Reading a nanobody interface, mutation by mutation

The target is a DUF4440 domain-containing protein from Bacillales, numbered from 1 along the chain shown: MNFERTHDAFIKDWQEAMHSGDTTKLENMTDDYTVVFYDENVLEPATFTKAEAIAGMRSSAADLKGMKKRFDDRVISMKTETRAVVFYRMHIIHEGRSLAELFTIEHWTEEEGQWLLAAEIQQRVR
The starting nanobody is also numbered straight along its chain, not by an antibody scheme: DVQLQESGGGLVQAGGSLRLSCAASGSISLFFNVGWWRQAPGKEREFVARIIIGGLIDLADSVKGRFTISIDSAENTLALQMNRLKPEDTAVYYCFADSSRDYWGQGTQVTVSS

The predicted pose of the binder on its target:
């Protein structure tokens, strides 16, 4: 089970979700999954639970349908056989123009033969 | 240039509800943040609520469970539903949107009497 192939599929599933509006394939997360979001225009970081993050994904796919996510400069670091950390710069693209750029850190864990997203940190870049 | 116009402010008794609306001249869905800030007399402007591009909703701790923020895509408006209002919610409420620069509405007064 090559984690890089799992993460390649995750990226592909994001593109499909942005086209179809359906995020079901992306919703493979641990029970205690969290997202922390940093934006210098709002000084306090925002923290989201799994339920809040799923609601946000679904809203995003519906509201930004037809837009594109571009994942640049990806680095995969295997911490153990069952834990991985992924870094990338993510762009939201509308009509060839970047609307947003986020530096993203993902923590992944393998549970019972399945890779699950365990935590995410996003920093607004632009 | 984006223009933002608030409506729905007024006077209400503690425990009551108000719904604020913000009409935008540009597409609300294309901003990185759309949301609400407020300023009480003698205080600095403070964050209330926002919708982040990508659909995440962020609420200040002081309003969680009482306020709800939403977008009406068909009307291209941002709404703030305020329930269980308290005297400390008394302020001018500003709609804001940001992308490469910040845009602010003129503000709407909310007054909560005890």
């Amino acid at each position: 089970m090559n984690f890089e192939r799992t993460h390649d599929a995750f990226i592909k599933d994001w593109q499909e979700a942005m086209h179809s509006g359906d995020t079901t394939k992306l919703e493979n997360m641990t029970d205690d999954y969290t997202v922390v979001f940093y934006d210098e225009n709002v000084l306090e970081p925002a923290t989201f639970t799994k339920a809040e993050a799923i609601a946000g994904m679904r809203s995003s796919a519906a509201d930004l349908k037809g837009m594109k996510k571009r994942f640049d400069d990806r680095v995969i670091s295997m911490k153990t056989e069952t834990r991985a950390v992924v870094f990338y710069r993510m762009h939201i693209i509308h009509e060839g123009r970047s609307l947003a750029e986020l530096f993203t850190i993902e923590h992944w864990t393998e549970e019972e033969g399945q890779w699950l997203l365990a935590a995410e940190i996003q920093q607004r870049v632009r | 240039d984006v223009q933002l116009q608030e409506s729905g402010g007024g006077l209400v008794q503690a425990g009551g509800s108000l719904r604020l609306s913000c009409a935008a001249s540009g597409s609300i869905s294309l901003f990185f943040n759309v949301g609400w800030w407020r300023q009480a007399p003698g205080k600095e402007r403070e964050f209330v609520a926002r919708i982040i591009i990508g659909g995440l909703i962020d609420l200040a701790d002081s309003v969680k469970g009482r306020f709800t923020i939403s977008i009406d895509s068909a009307e291209n408006t941002l709404a703030l539903q305020m329930n269980r209002l308290k005297p400390e919610d008394t302020a001018v409420y500003y709609c804001f949107a940001d992308s490469s620069r910040d845009y602010w509405g003129q503000g709407t007064q909310v007054t909560v009497s005890s």
Every structure and every binding effect below is computed, not measured, and may be wrong.

What happens to the starting design, the first current lead, with F32L in CDR1 + L56D in CDR2?
Prediction: the pair is computed to be strongly unfavorable, so the current lead stays. In the lead, binder F32 lies against target F37, A100, L102 and R124, while binder L56 touches target F48. The model finds no dependable placement for the double mutant. A likely reason is that D56 sets a negative charge beside a greasy phenylalanine, though the loss of the ring at 32 could also matter.

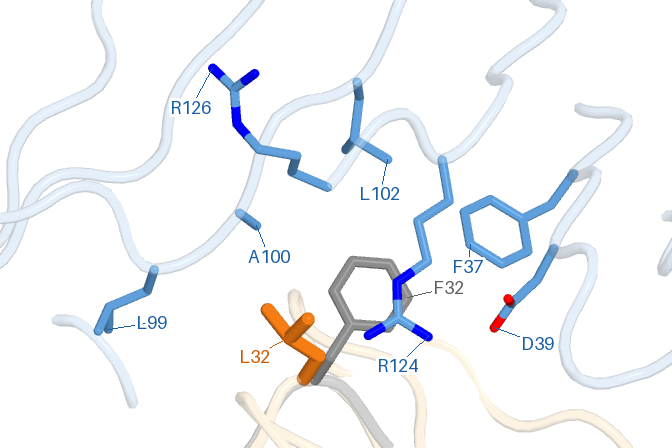
F32L laid onto the earlier design's pose, with the old side chain gray, the new one orange and target residues including F37, A100, L102 and R124 blue. Here and below, any dashes link polar atoms that lie close in one sampled model; the description keeps to bonds found in a majority of the models.

What if D58 in CDR2 and D102 in CDR3 both become aromatic, as D58W + D102Y?
Prediction: this design ranks far lower than the current lead, which is kept. Binder D58 sits against target A46 and F48, and binder D102 is only loosely near target N41. With both mutations the modelled placement is no longer reliable, so there are no new contacts to read. One possible reason is the bulk of the two rings, but the pair cannot be separated.

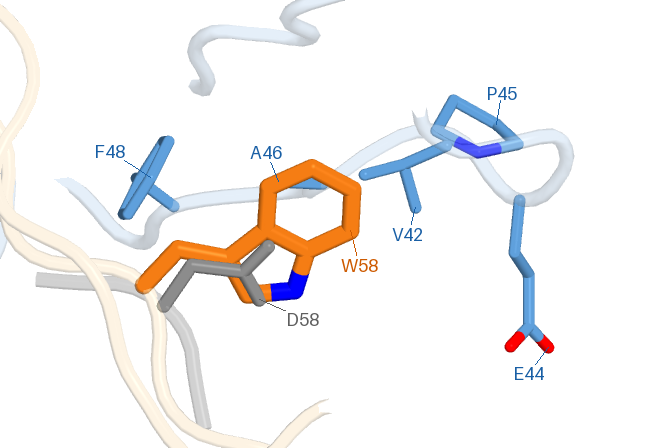
D58W, drawn with target residues V42, E44, P45, A46 and F48.

Do two small changes matter: S29V in CDR1 + S99T in CDR3?
Prediction: the pair is predicted to be beneficial, and this design becomes the current lead. The contacts hardly explain why. Binder V29 is loosely near target D63 and L64, where S29 was near L64 alone. Position 99 keeps its backbone H-bond to target R124 whether it is serine or threonine.

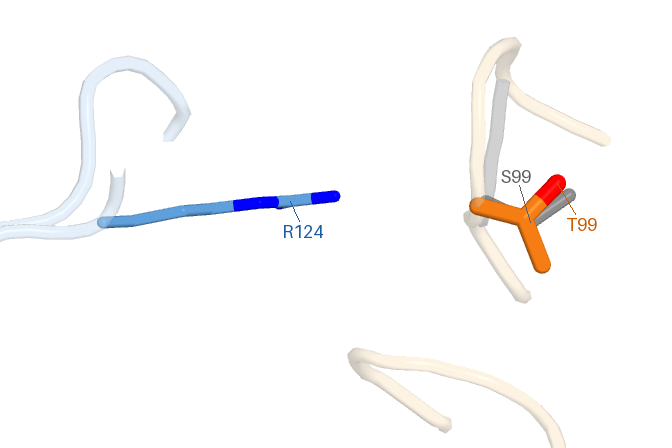
S99T, drawn with target residue R124.

What does a larger CDR2 side chain do alongside a CDR3 charge removal, as L56F + D98N?
Prediction: computed binding goes up, and the design becomes the current lead. Binder L56 touched only target F48; F56 reaches F37, F48, A53, G56 and M57. Binder D98 had a salt bridge with target R124 and an H-bond to target N41, and N98 keeps only the H-bond. The wider aromatic contact probably outweighs the lost salt bridge, although the mutations were not tested apart.

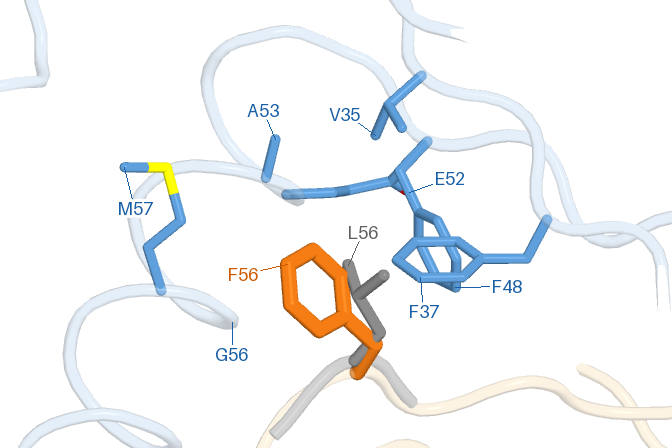
L56F, drawn with target residues including F37, F48, A53, G56 and M57.

Can CDR2 take still more bulk, with G54L + F56W?
Prediction: the pair is strongly disfavored by the calculation, and the current lead stands. Binder W56 keeps all of F56's target contacts and adds V35, and L54 now touches target D63 and L64. However, the backbone H-bond from position 54 to target S59 is gone. Extra contact therefore does not guarantee a better prediction; the added bulk may fit poorly, but which mutation does the harm is unknown.

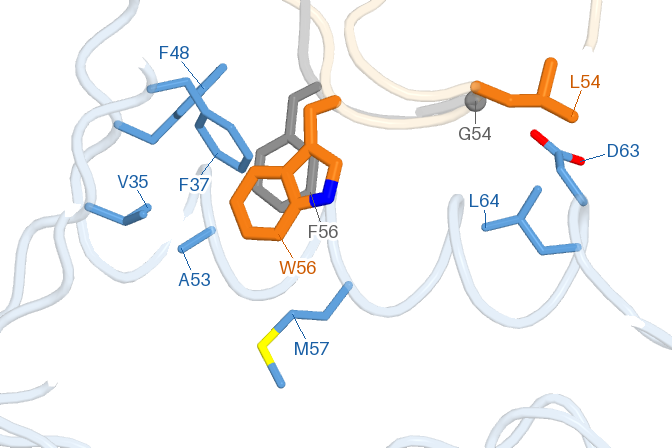
G54L and F56W, drawn with target residues including F37, F48, A53, D63 and L64.

How does the lead respond to V29F in CDR1 + R50Q in CDR2?
Prediction: the pair is predicted to be highly deleterious, and the current lead is unchanged. Binder F29 still touches target D63, as V29 did. Binder R50 has a salt bridge with target D39 and lies against V42; Q50 has neither and comes only loosely near A46. Glutamine carries no charge, so the missing salt bridge is a plausible cause.

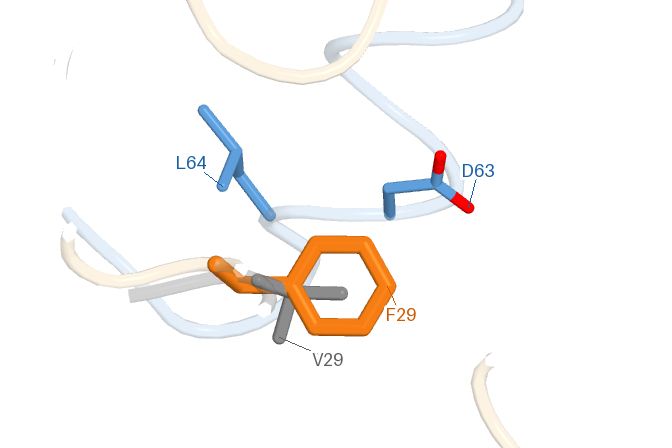
V29F, drawn with target residues D63 and L64.

What if the charge at 50 is reversed while 32 gains a hydroxyl, as F32Y in CDR1 + R50E in CDR2?
Prediction: this design ranks far lower, and the current lead remains. The lead's F32 meets target A100, L102 and R124, and its R50 pairs with target D39. The double mutant has no trustworthy modelled placement. E50 would bring a negative charge towards the negative D39, which probably hurts, but this result alone does not clear F32Y.

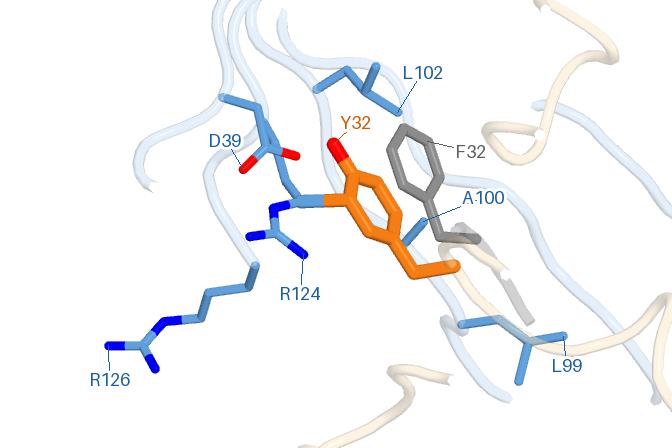
F32Y, drawn with target residues including D39, A100, L102 and R124.

Do two aromatic residues in CDR2 help, with I53Y + D58W?
Prediction: computed binding goes down sharply, so the current lead holds. On paper the contacts grow: binder Y53 keeps target I92 and the backbone H-bond to S60 while adding F37 and L102, and W58 touches A46, T47 and F48 where D58 touched A46. Nearby, binder F32 shifts, giving up L102 for L64, I92 and L99. The contacts do not explain the size of the drop, though crowding by the two large rings is possible.

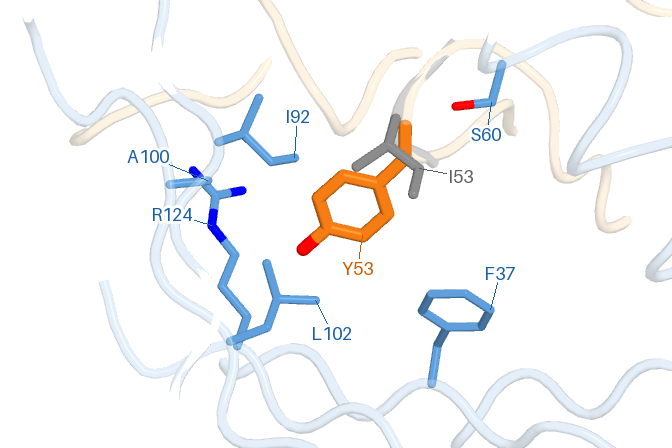
I53Y, drawn with target residues including F37, S60, I92 and L102.

What if two polar residues become hydrophobic, with N33L in CDR1 + R50A in CDR2?
Prediction: the pair is computed to be very unfavorable, and the current lead stays. Binder N33 has an H-bond to target D39 and binder R50 has a salt bridge with the same residue. L33 is only loosely near V42, and A50 has no steady target contact. D39 thus loses both polar partners, which likely accounts for much of the fall.

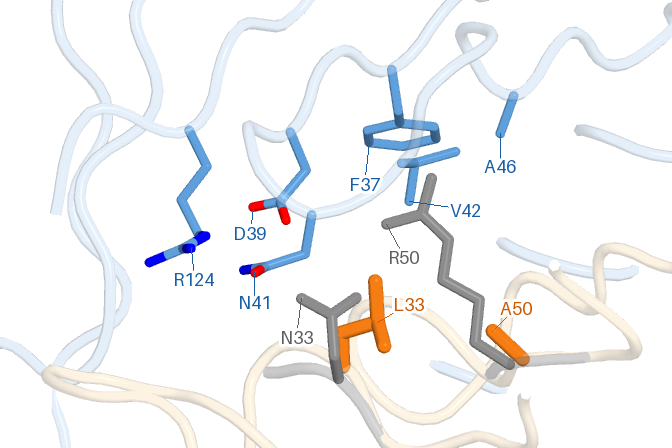
N33L and R50A, drawn with target residues including D39, N41, V42 and A46.

What do I57P in CDR2 + D102G in CDR3 do?
Prediction: this design ranks lower than the current lead, which is retained. Position 57 is loosely near target F48 with either residue. Binder D102 has an H-bond to target N41, while G102, with no side chain to offer, makes no steady contact. The salt bridge between binder R50 and target D39 also disappears. Losing these polar links may explain the result, but the shares of the two mutations are unknown.

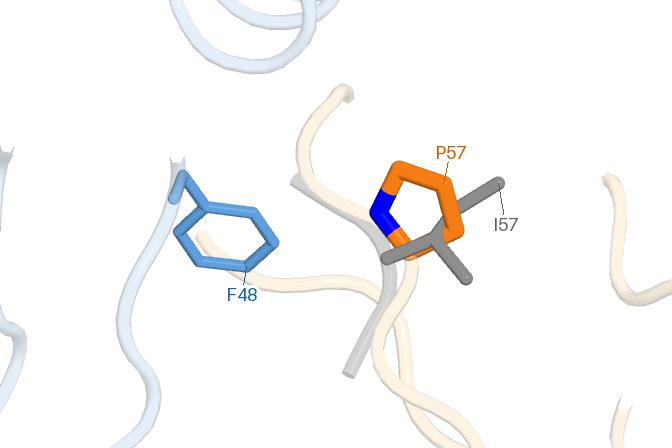
I57P, drawn with target residue F48.

What follows from N33Q in CDR1 + F56L in CDR2?
Prediction: the pair is disfavored by the calculation, and the current lead is not replaced. Binder Q33 keeps the H-bond to target D39. Binder L56 touches only target F48, giving up F37, A53, G56 and M57. Backbone H-bonds from binder I53 and G54 to target S60 and S59 vanish too. The smaller, non-aromatic side chain at 56 is a reasonable suspect, though N33Q is not excluded.

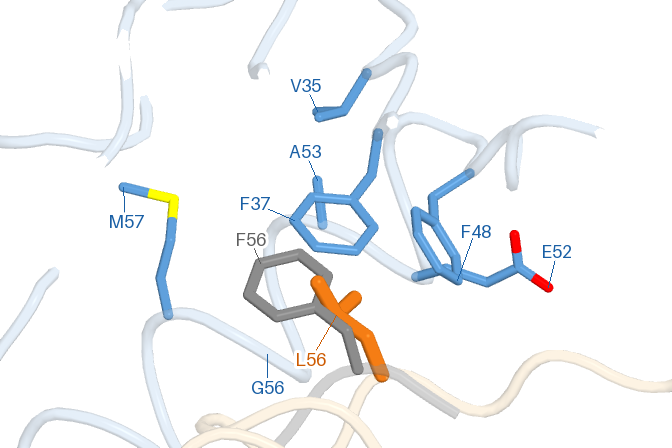
F56L, drawn with target residues including F37, F48, A53, G56 and M57.

Are near-equivalents tolerated, with I52L in CDR2 + D102Q in CDR3?
Prediction: the pair is predicted to be deleterious, leaving the current lead in place. Binder L52 touches target F37 and F48 just as I52 did. Binder D102 loses its H-bond to target N41 when it becomes Q102, which lies only loosely near E40. That lost H-bond is the clearer candidate, but a subtle misfit at 52 cannot be ruled out.

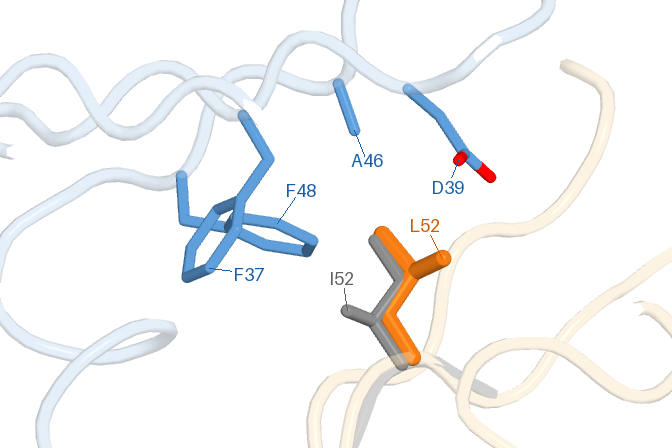
I52L, drawn with target residues F37, D39, A46 and F48.

Can the glycines of CDR2 be replaced, with G54P + G55S?
Prediction: this design is computed to be far less favorable, and the current lead carries on. Binder G54 makes a backbone H-bond to target S59, and G55 lies loosely near G56, S59 and S60. The variant has no modelled placement worth trusting. Proline is much more rigid than glycine, so the loop may no longer take the shape it needs.

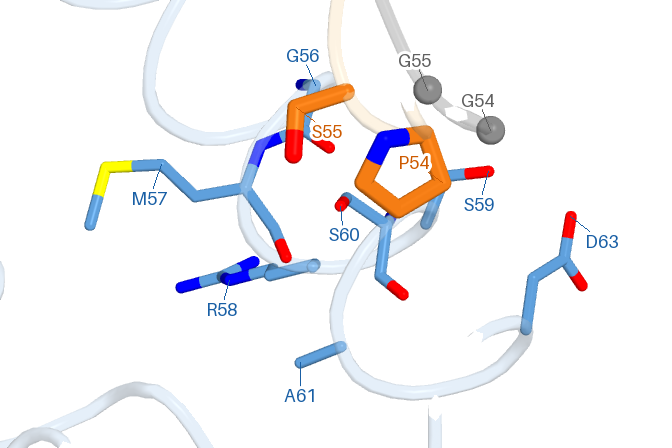
G54P and G55S laid onto the earlier design's pose, with target residues including G56, S59, S60 and D63.

What if both large aromatic side chains go, with F32G in CDR1 + F56R in CDR2?
Prediction: computed binding falls steeply, and the current lead is kept. Binder F32 covers target A100, L102 and R124; binder F56 covers F37, F48, A53, G56 and M57. No reliable placement is found without them. Glycine supplies no side chain, and arginine puts a charge on a largely hydrophobic patch, so either change could plausibly do harm.

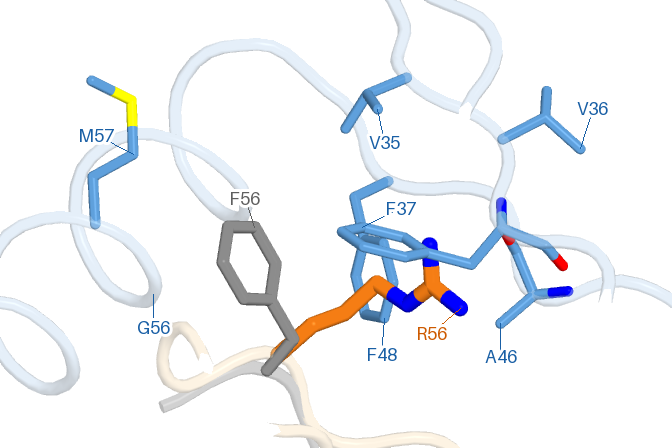
F56R laid onto the earlier design's pose, with target residues including F37, A46, F48, G56 and M57.

And F56P in CDR2 + T99L in CDR3?
Prediction: the pair ranks far lower, and the current lead survives. Binder F56 is the broad aromatic contact just described, and binder T99 has a backbone H-bond to target R124. The model cannot place the variant with any confidence. Proline has no aromatic ring to cover the patch, which probably counts against it; the part played by T99L is unclear.

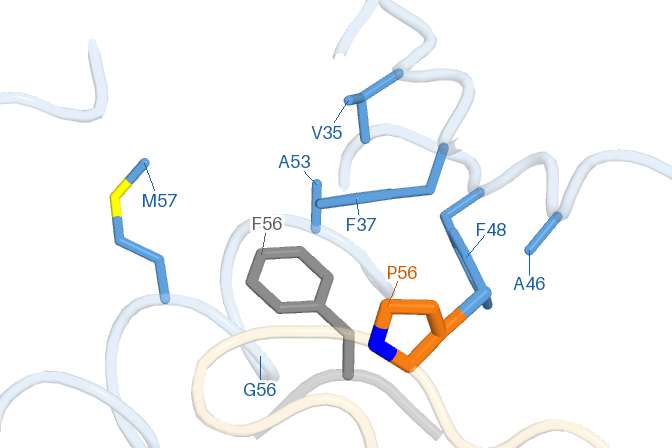
F56P, drawn with target residues including F37, F48, A53, G56 and M57.

What about N33H in CDR1 + I53S in CDR2?
Prediction: the pair is predicted to be unfavorable, so the current lead is unchanged. Binder H33 keeps the H-bond to target D39 and also lies against it. Binder S53 keeps the backbone H-bond to target S60 but loses contact with I92. The salt bridge between binder R50 and target D39 is lost as well. Serine is small and polar, a poor substitute for isoleucine beside I92, and that may be part of the reason.

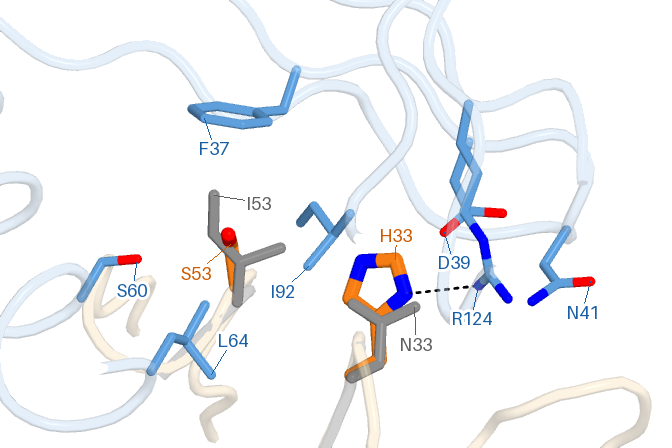
N33H and I53S, drawn with target residues including D39, S60, L64 and I92.

What if F32Y in CDR1 is tried again, now with S100Q in CDR3?
Prediction: the pair is favored by the calculation, and this design becomes the current lead. Binder Y32 keeps F32's contacts with target A100, L102 and R124 and adds I92. Position 100, which had no steady contact as serine, now makes a backbone H-bond to target R126. Tyrosine keeps the aromatic ring, which fits the gain, but credit cannot be divided between the mutations. The result also shifts suspicion for the earlier F32Y + R50E failure towards R50E.

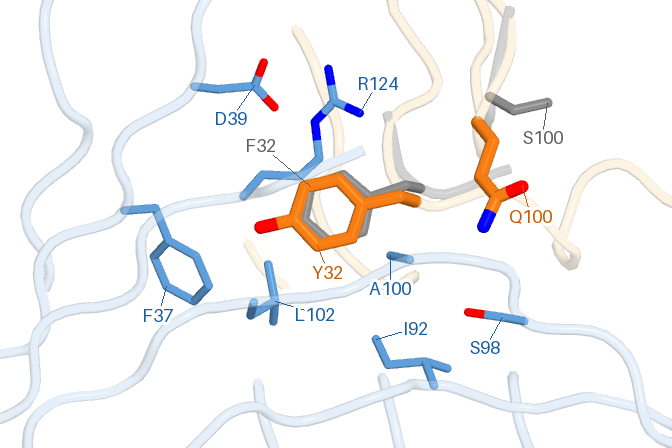
F32Y and S100Q, drawn with target residues including I92, A100, L102 and R124.

Does L30E in CDR1 + I53M in CDR2 change anything?
Prediction: the pair is computed to be neutral, and the current lead stays. Binder L30 touches target M67 and H94; E30 gives up M67 but gains an H-bond to H94, contact with L99 and a salt bridge with R97. Binder M53 keeps I92 and the backbone H-bond to S60, trading L64 for F37. Gains and losses may roughly cancel.

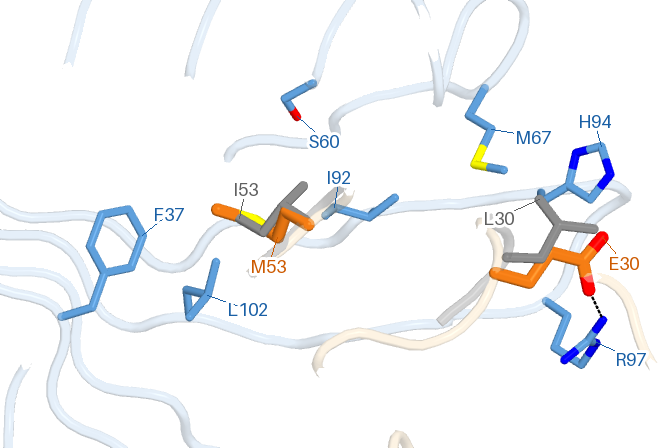
L30E and I53M, drawn with target residues including F37, M67, I92, H94 and R97.

The best design overall is therefore the one that introduced F32Y + S100Q. It carries S29V, F32Y, L56F, D98N, S99T and S100Q, and is predicted to rank far above the start: DVQLQESGGGLVQAGGSLRLSCAASGSIVLFYNVGWWRQAPGKEREFVARIIIGGFIDLADSVKGRFTISIDSAENTLALQMNRLKPEDTAVYYCFANTQRDYWGQGTQVTVSS

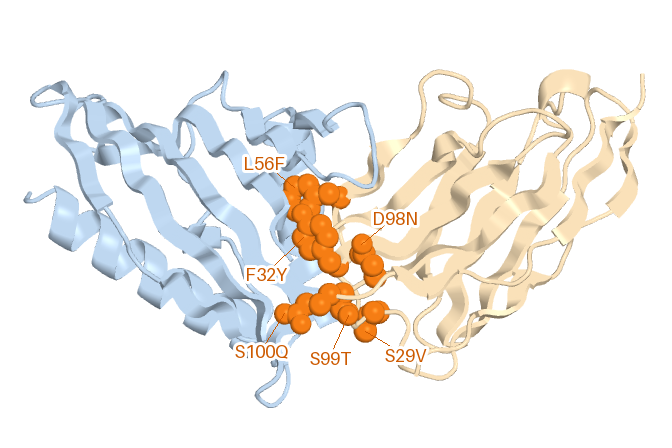
The whole final complex, with the target pale blue, the binder pale orange, and the side chains that differ from the start shown as orange spheres.

What does this target want from a binder? The predictions favor a large aromatic side chain at binder position 56, over target F37, F48, A53, G56 and M57. Phenylalanine does best there; leucine, tryptophan, proline and both charged residues tried all sit in lower-ranked designs, though always with a second mutation. Position 32 also appears to want an aromatic ring, with tyrosine in the best design.

Around target D39, the predictions favor a positive charge at binder position 50. Replacing R50 with glutamine, glutamate or alanine coincides with a large drop every time, never in isolation. An H-bonding side chain at 33 looks sensible, but keeping that H-bond did not rescue the glutamine or histidine designs. Aspartate at 102 is worth keeping for target N41, since every replacement tried ranks lower in company.

Position 53 suits a hydrophobic side chain beside target I92: isoleucine is safe and methionine seems tolerable. Position 30 may accept either leucine or glutamate. Glycine at 54 and aspartate at 58 are best left alone, as bulkier replacements appear only in designs that rank far lower. Above all, avoid judging a mutation by how many contacts it adds: tryptophan at 56 and at 58 both touch more of the target, yet neither comes with a better prediction.